# Fitting a helical minibinder to a resolvase

A surface that mixes greasy side chains with acids, bases and exposed backbone poses a chemical problem: a binder must cover the nonpolar parts while compensating any polar group it shuts away from water. The target here, a resolvase from Anthocerotibacteraceae (possibly one domain of it), offers such a surface across helices and loops.

Target sequence: MPCYLGFDPGTVKCGLAAVRAGQVLVRAVVPMAEALPWVTQAVREFGMAGLVLGNQTGSRSWQVRLQTEFPELPIHLVDERYSSQEARLRYWDFYPARWQGWLPRSLRVVPTPYDDVVAVVLVERFLAQSTLSSV

Starting binder, 94 residues: QRWKKPKKIFKQIFKLIKEVAKIDKLQLKVFKKNYKLMKELRKRLKKTKDKKERRKLKKQKKIIKKNFDRDMKILEKQEKKLIKEIKKLLKKLA

Structure prediction before any mutation:
């Protein structure tokens, strides 16, 4: 089963997630300076069939940069509309709600950055809406 | 009386919290529905090489995206309104 890497870049930090067969192998929120080393390690450890980016403003510059750094790694763009809202709701599937469990998800205070969950959502969208067997 | 007024405000807040819970569930359903529709469209695109049929499926993809956008805009607007109302009522208790 191929592994895909989700990448949600930001200005200060980014979200990264390696997903295989619908399972999240690793995910992290890291400083932007650590993004490319993290991707390098994930490619070495799991082997990547591709990297998934949202199609937001600025994704073209990241696509070029990633292609330069990883020329053998296919880069895929996906529709990221409402991906942050989806990730905010899905956050509680990855992190315990603790005392906030009685509140609706939208009223809970998200205590940490969730760029890693956005990265997971991006990969899931790619797998649902794209076909890779057509070349 | 004064202490009766805070009890009414708490009841209103709780009612609005229930409405937010409904909106959260609806948002998750819209995401799930969109995943299912896109998966089905992907399967049909894999099966057909016909140029006309592929164009038809791509047009259907645009419709699915448009409906997703519309549904999410409606739900997000409703959620923002409910949260704003809850915040307003909470200020009355402070």
């Amino acid at each position: 089963m191929p592994c895909y890497l989700g990448f949600d870049p930001g200005t200060v930090k980014c979200g990264l997630a390696a997903v295989r067969a619908g399972q999240v192998l690793v995910r992290a929120v890291v400083p932007m300076a650590e993004a490319l080393p993290w991707v390098t390690q994930a490619v070495r450890e799991f082997g990547m069939a591709g990297l998934v980016l949202g199609n937001q403003t600025g994704s073209r510059s990241w696509q070029v940069r990633l292609q330069t750094e990883f020329p053998e790694l296919p880069i895929h763009l996906v529709d990221e509309r409402y991906s942050s809202q989806e990730a905010r709701l899905r956050y509680w599937d990855f992190y315990p709600a603790r005392w906030q469990g009685w509140l609706p998800r939208s009223l809970r205070v998200v205590p940490t950055p969730y760029d890693d969950v956005v990265a997971v959502v991006l990969v899931e969208r790619f797998l649902a809406q794209s076909t890779l067997s057509s070349v | 009386q004064r202490w009766k007024k805070p009890k009414k405000i708490f009841k209103q807040i709780f009612k609005l919290i229930k409405e937010v819970a409904k909106i959260d569930k609806l948002q998750l359903k819209v995401f799930k529905k969109n995943y299912k529709l896109m998966k089905e469209l992907r399967k049909r695109l894999k099966k057909t090489k016909d140029k006309k049929e592929r164009r038809k499926l791509k047009k259907q993809k645009k419709i699915i995206k448009k409906n997703f956008d519309r549904d999410m805009k409606i739900l997000e607007k409703q959620e923002k309104k409910l949260i704003k109302e809850i915040k307003k009522l909470l200020k009355k208790l402070a």

Nothing here was measured: all structures and effects on binding are computed predictions. Each variant is built on and compared with the best design so far, called the reference. Mutations are always in the binder, and the partners they contact are the target's.

## The rim and the central helices

Where does M38Q/K46R/D69A stand in predicted binding? Level with the reference, which stays. Position 38 loosens its hold on target Q129, position 46 leaves T131, and A69 cannot keep the salt bridge to R81. These contacts appear dispensable.

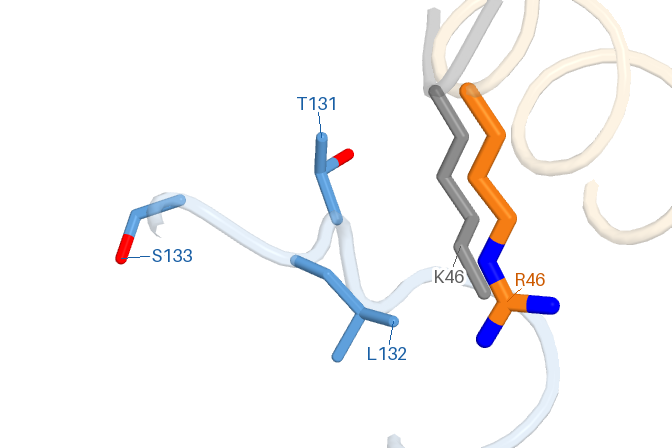
K46R near target T131, L132 and S133, with the old side chain gray, the new one orange and target residues blue. Each close-up shows one of several predicted models, with close polar atoms joined by dashes; the discussion ignores those that don't recur across predictions.

Is L28S/Y35M/R42Q predicted to favour binding? No, it is unfavourable. Small, polar S28 hardly reaches target L89. M35 loses tyrosine's hydrogen bond to E86 and keeps only A128, while Q42 keeps only Q129. Any of these losses could contribute.

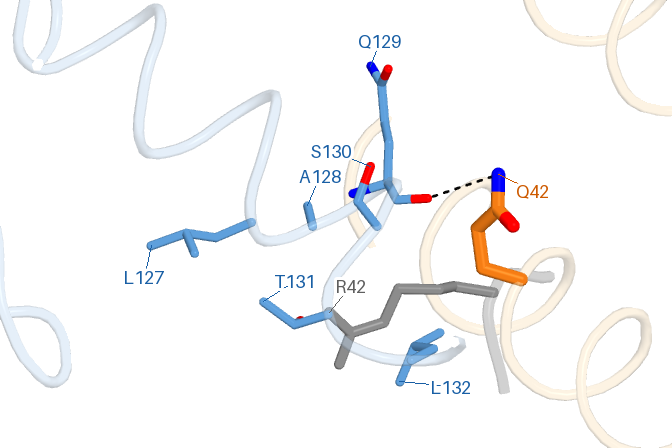
R42Q beside target Q129, S130 and T131.

Does predicted binding survive L28E/F31I intact? No, it weakens sharply, and the binder cannot be placed reliably. L28 had rested against target L89, and F31 against Y82 and E86. Putting a charge beside leucine and removing an aromatic ring are both plausible causes.

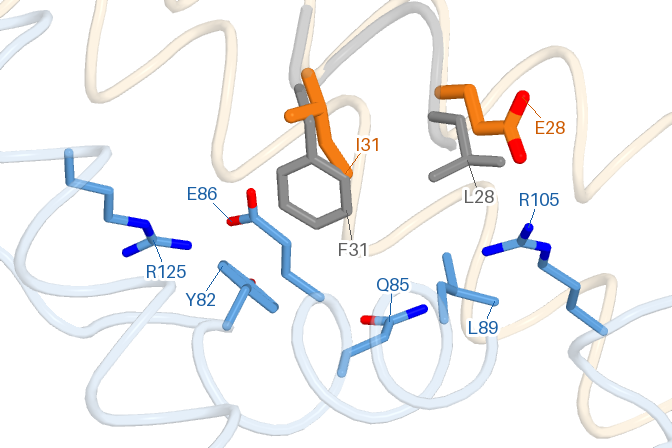
F31I and L28E near target Y82, E86 and L89.

## The target loop and its flanks

Is modelled binding worse or better with D24F/M38T? Much worse, with no dependable docking. Binder D24 had hydrogen-bonded to the backbone of target R105 and S106 and to the S106 side chain, which phenylalanine cannot do. Since M38 was replaced earlier without apparent cost, D24F is the likelier cause.

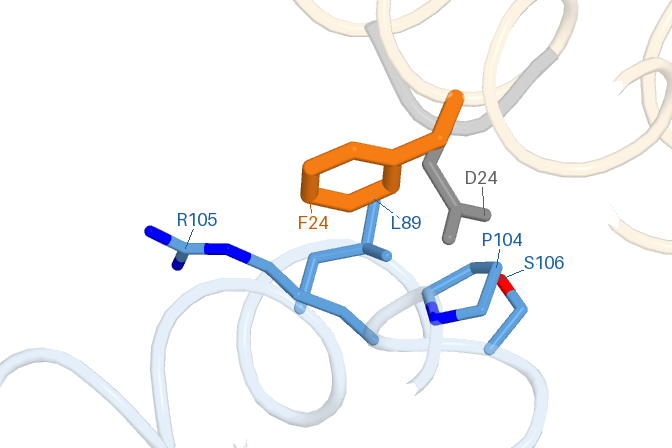
D24F laid onto the earlier design's pose, near target L89, R105 and S106.

How does I17F/Q27L compare in predicted binding? It comes out ahead and becomes the reference. F17 keeps isoleucine's contacts with target P104 and L107 and extends to W102 and L103. L27 gives up a hydrogen bond to Q85 but stays against L89. Better nonpolar coverage at either position may explain the gain.

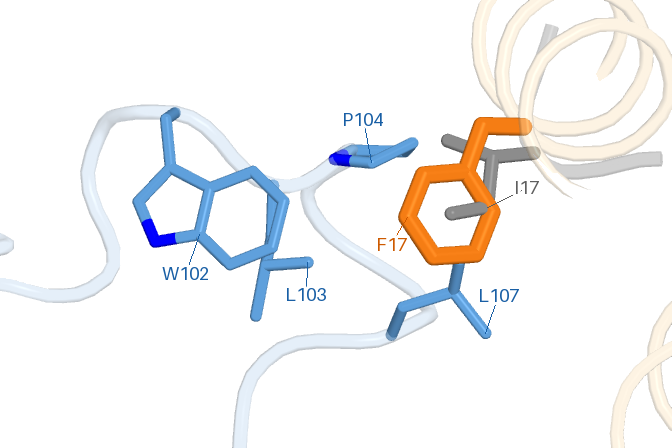
I17F against target W102, L103, P104 and L107.

Is R42H/E79Q a favourable change for predicted binding? Yes, and both mutations are carried forward. Position 42 shifts from target S130 and T131 to Q129, while binder Q79 loses glutamate's hydrogen bond to S106 and only grazes it. The contacts do not explain the improvement.

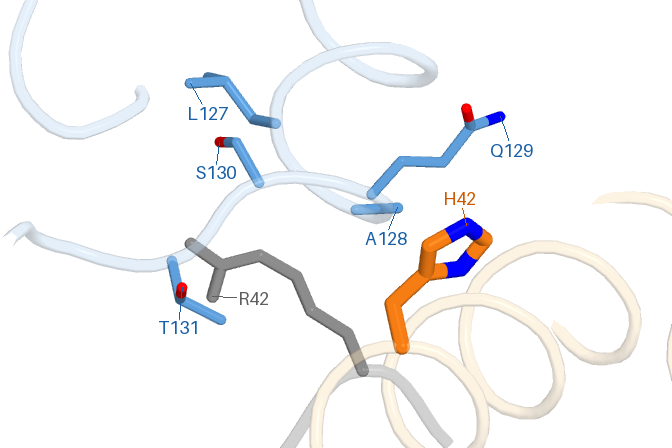
R42H near target Q129, S130 and T131.

## Larger side chains along the interface

Does modelled binding hold up under F31W/Y35F/I83F? Yes, intact but no better, so the reference stays. W31 adds target Q85 and L89, F35 moves from A128 to target D79 and R125, and F83 adds S106. Losses elsewhere, including binder A21's contact with P104, may offset the extra coverage.

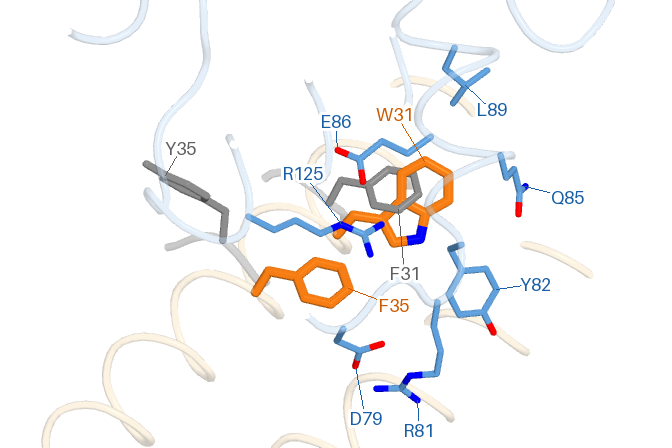
F31W and Y35F near target D79, Y82, E86, L89 and R125.

Is binding predicted to be worse or better with Y35R/K46R/E76M? Better, and this becomes the reference. In the previous reference Y35 touched only target A128; R35 also reaches E124 and forms a salt bridge with E86, despite the like charge of R90 nearby. R46 still meets T131, and M76 keeps the Y82 and Q85 contacts without glutamate's charge. The salt bridge is an attractive explanation, but it is not tested alone.

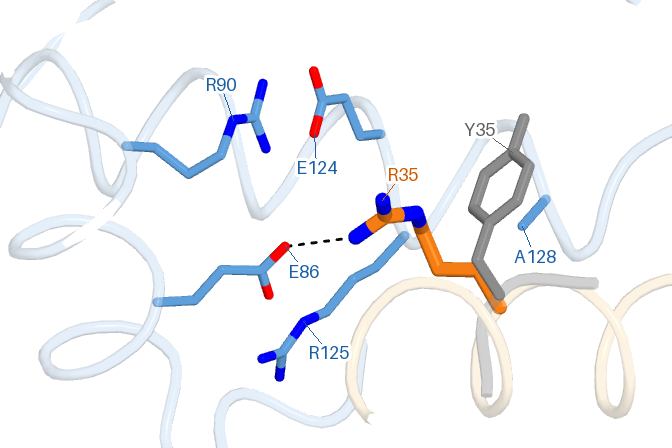
Y35R among target E86, R90, E124 and A128.

Where does F17W/L27I fall in predicted binding? Behind the reference. W17 retains target W102, L103 and P104 but loses L107, while I27 still meets L89. The larger ring may fit the loop less well, or isoleucine's branching may suit the helix less.

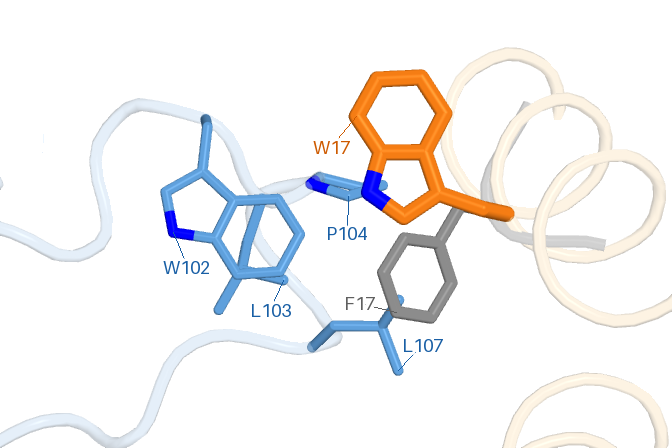
F17W beside target W102, L103, P104 and L107.

## Around target Y82 and L89

Is A21L/M72D expected to help binding? No, it is very unfavourable, leaving no trustworthy arrangement of the complex. A21 had touched target P104, and M72 had lain against Y82. Aspartate is short, charged and costly to bury beside a ring, although the added bulk at 21 cannot be excluded from this variant alone.

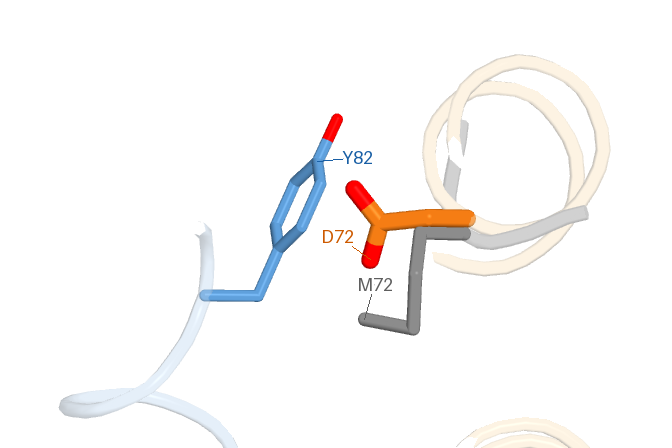
M72D laid onto the earlier design's pose, beside target Y82.

Does predicted binding withstand K39A/F68L? Yes, it is essentially unchanged, and the reference stays. A39 still touches target A128 and L68 still touches Y82, so neither contact seems to need the larger side chain.

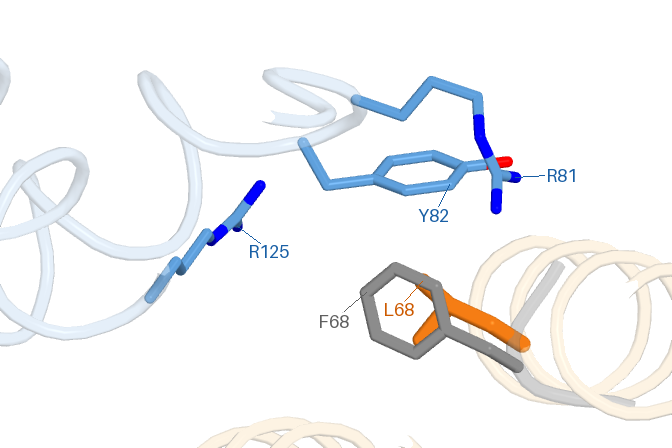
F68L near target R81, Y82 and R125.

Does D24M/L28F make modelled binding worse or better? Far worse, and the binder's placement becomes uncertain. Methionine cannot reproduce aspartate's hydrogen bonds to target R105 and S106, and phenylalanine may crowd L89 and R90, where leucine fitted.

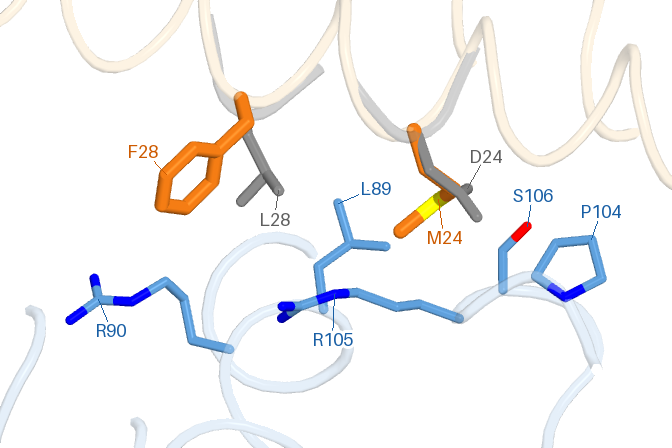
D24M and L28F laid onto the earlier design's pose, near target L89, R90, R105 and S106.

Where do the predictions place V20F/L28R/K65E? Far behind the reference. R28 leaves target L89 and R90 and approaches the positive R105. E65, replacing a lysine that only brushed the target, gains a backbone hydrogen bond with R81 but sits near the negative target D79. F20 adds S106, while binder F17 loses P104. Repulsion and crowding could both contribute.

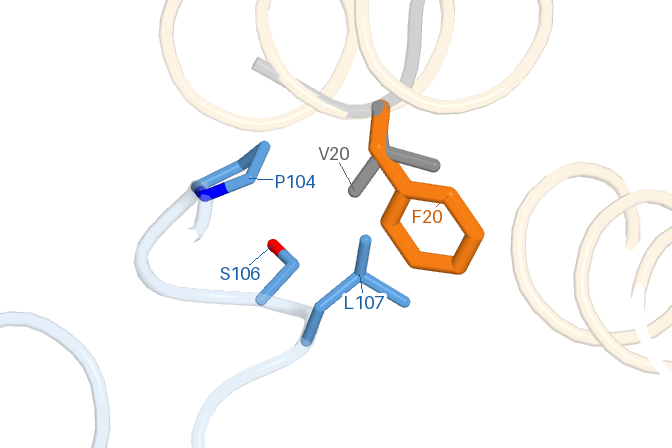
V20F against target P104, S106 and L107.

## Target residues 104 to 107 and the far rim

Is D24E/R46A favourable for modelled binding? No, it is unfavourable. E24 preserves the hydrogen bonds to target R105 and S106, but binder F17 and V20 lose P104, and L27 loses L89. A46 scarcely reaches T131. The longer acid may hold its bonds at the expense of neighbouring packing.

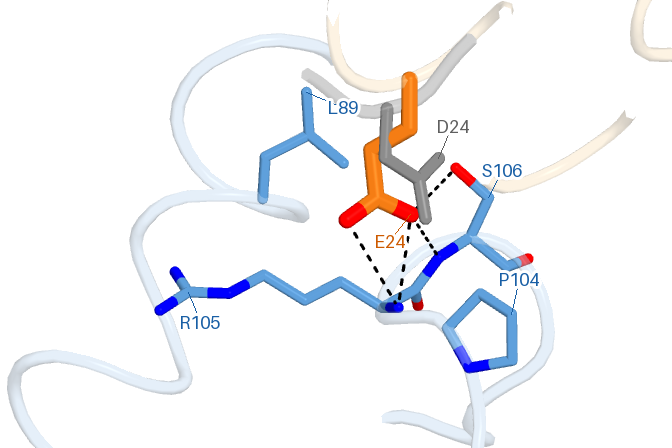
D24E near target L89, P104, R105 and S106.

Does predicted binding come through A21L/K39R intact? Yes, with no clear gain, so the reference stays. L21 keeps target P104 and R39 keeps A128. This tolerance of leucine points to M72D as the likely cause of the earlier A21L/M72D loss.

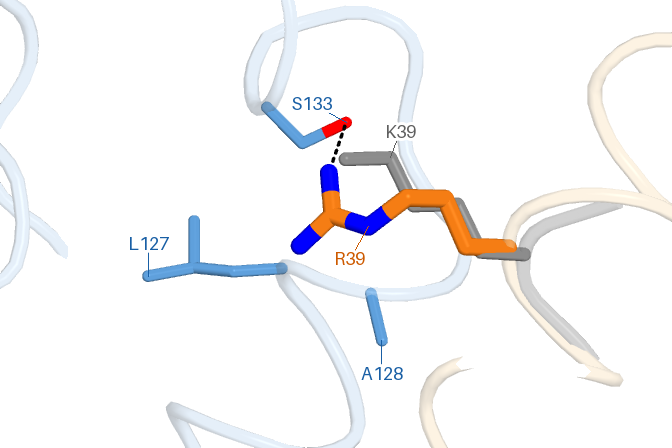
K39R near target L127, A128 and S133.

Is expected binding worse or better with D24E/F31Y? Much worse. E24 again keeps its hydrogen bonds, and Y31 adds bonds to the backbone of target Y82 and E86. Yet binder V20 loses P104, L27 loses L89 and L28 loses R90. Extra hydrogen bonds apparently do not make up for a looser nonpolar fit.

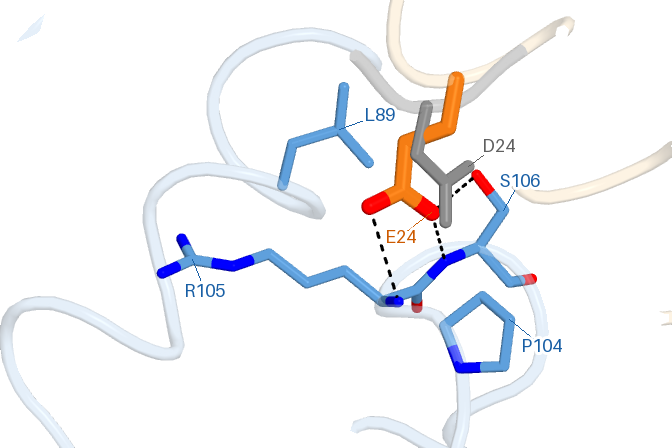
D24E, here paired with F31Y, beside target P104, R105 and S106.

How does R46T/I83V stand in predicted binding? Level with the reference, which is retained. T46 has no lasting contact in place of target T131, and V83 still meets L107. Position 46 therefore seems to matter little, which casts suspicion on D24E in D24E/R46A.

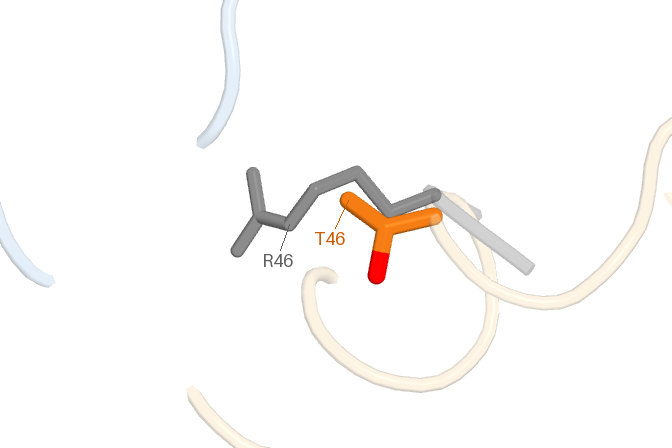
R46T, with the old binder laid onto the new pose and no target residue close enough to draw.

Is D24N/I83L predicted to benefit binding? No, it is strongly unfavourable. N24 keeps a hydrogen bond to target S106 but loses those to the R105 and S106 backbone, while L83 still meets L107. Position 83 has accepted other nonpolar residues, so the loss of the carboxylate, a strong acceptor for backbone NH groups, is the likelier cause.

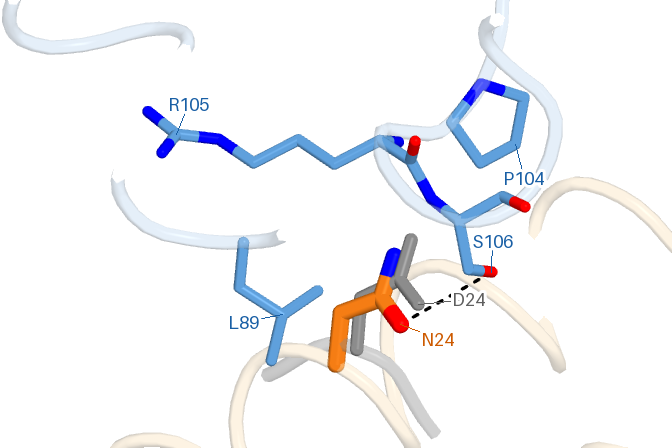
D24N near target L89, R105 and S106.

## What this target asks of a binder

The best design carries I17F/Q27L/Y35R/R42H/K46R/E76M/E79Q. Its predicted binding is far better than the starting design's, and its interface is modelled with confidence.

Final sequence: QRWKKPKKIFKQIFKLFKEVAKIDKLLLKVFKKNRKLMKELHKRLRKTKDKKERRKLKKQKKIIKKNFDRDMKILMKQQKKLIKEIKKLLKKLA

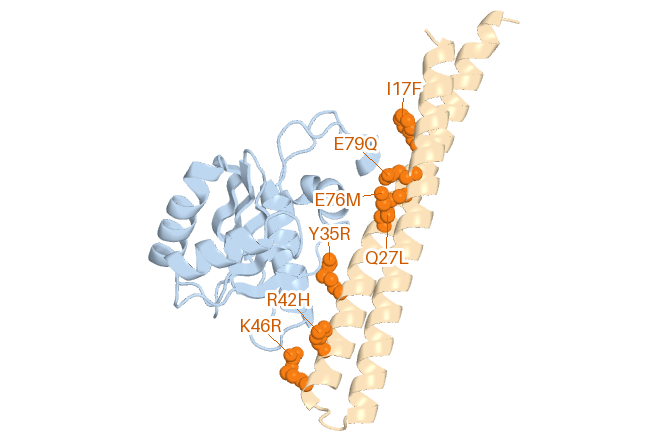
The final complex, with the target pale blue, the binder pale orange and side chains that differ from the start as orange spheres.

Because mutations came in groups, the role of each position is inferred. The predictions most consistently favour aspartate at binder position 24, bonded to target R105 and S106. Every variant that makes it nonpolar, longer or neutral fares worse.

Around it, they favour fitted nonpolar side chains: binder F17 across target W102, L103, P104 and L107, V20 and I83 against L107, and L27 and L28 against L89. Target Y82 is best served by an aromatic ring such as phenylalanine at 31 and methionines at 72 and 76. Arginine at 35, paired with target E86, belongs to an improved variant, as do H42 and Q79. Binder positions 21, 38, 39, 46, 68, 69 and 83 tolerate the substitutions seen in the level variants.

The predictions discourage replacing D24 or L28, putting an acid at 72, and adding bulk or hydrogen bonds at the cost of packing against target P104, L107 and L89.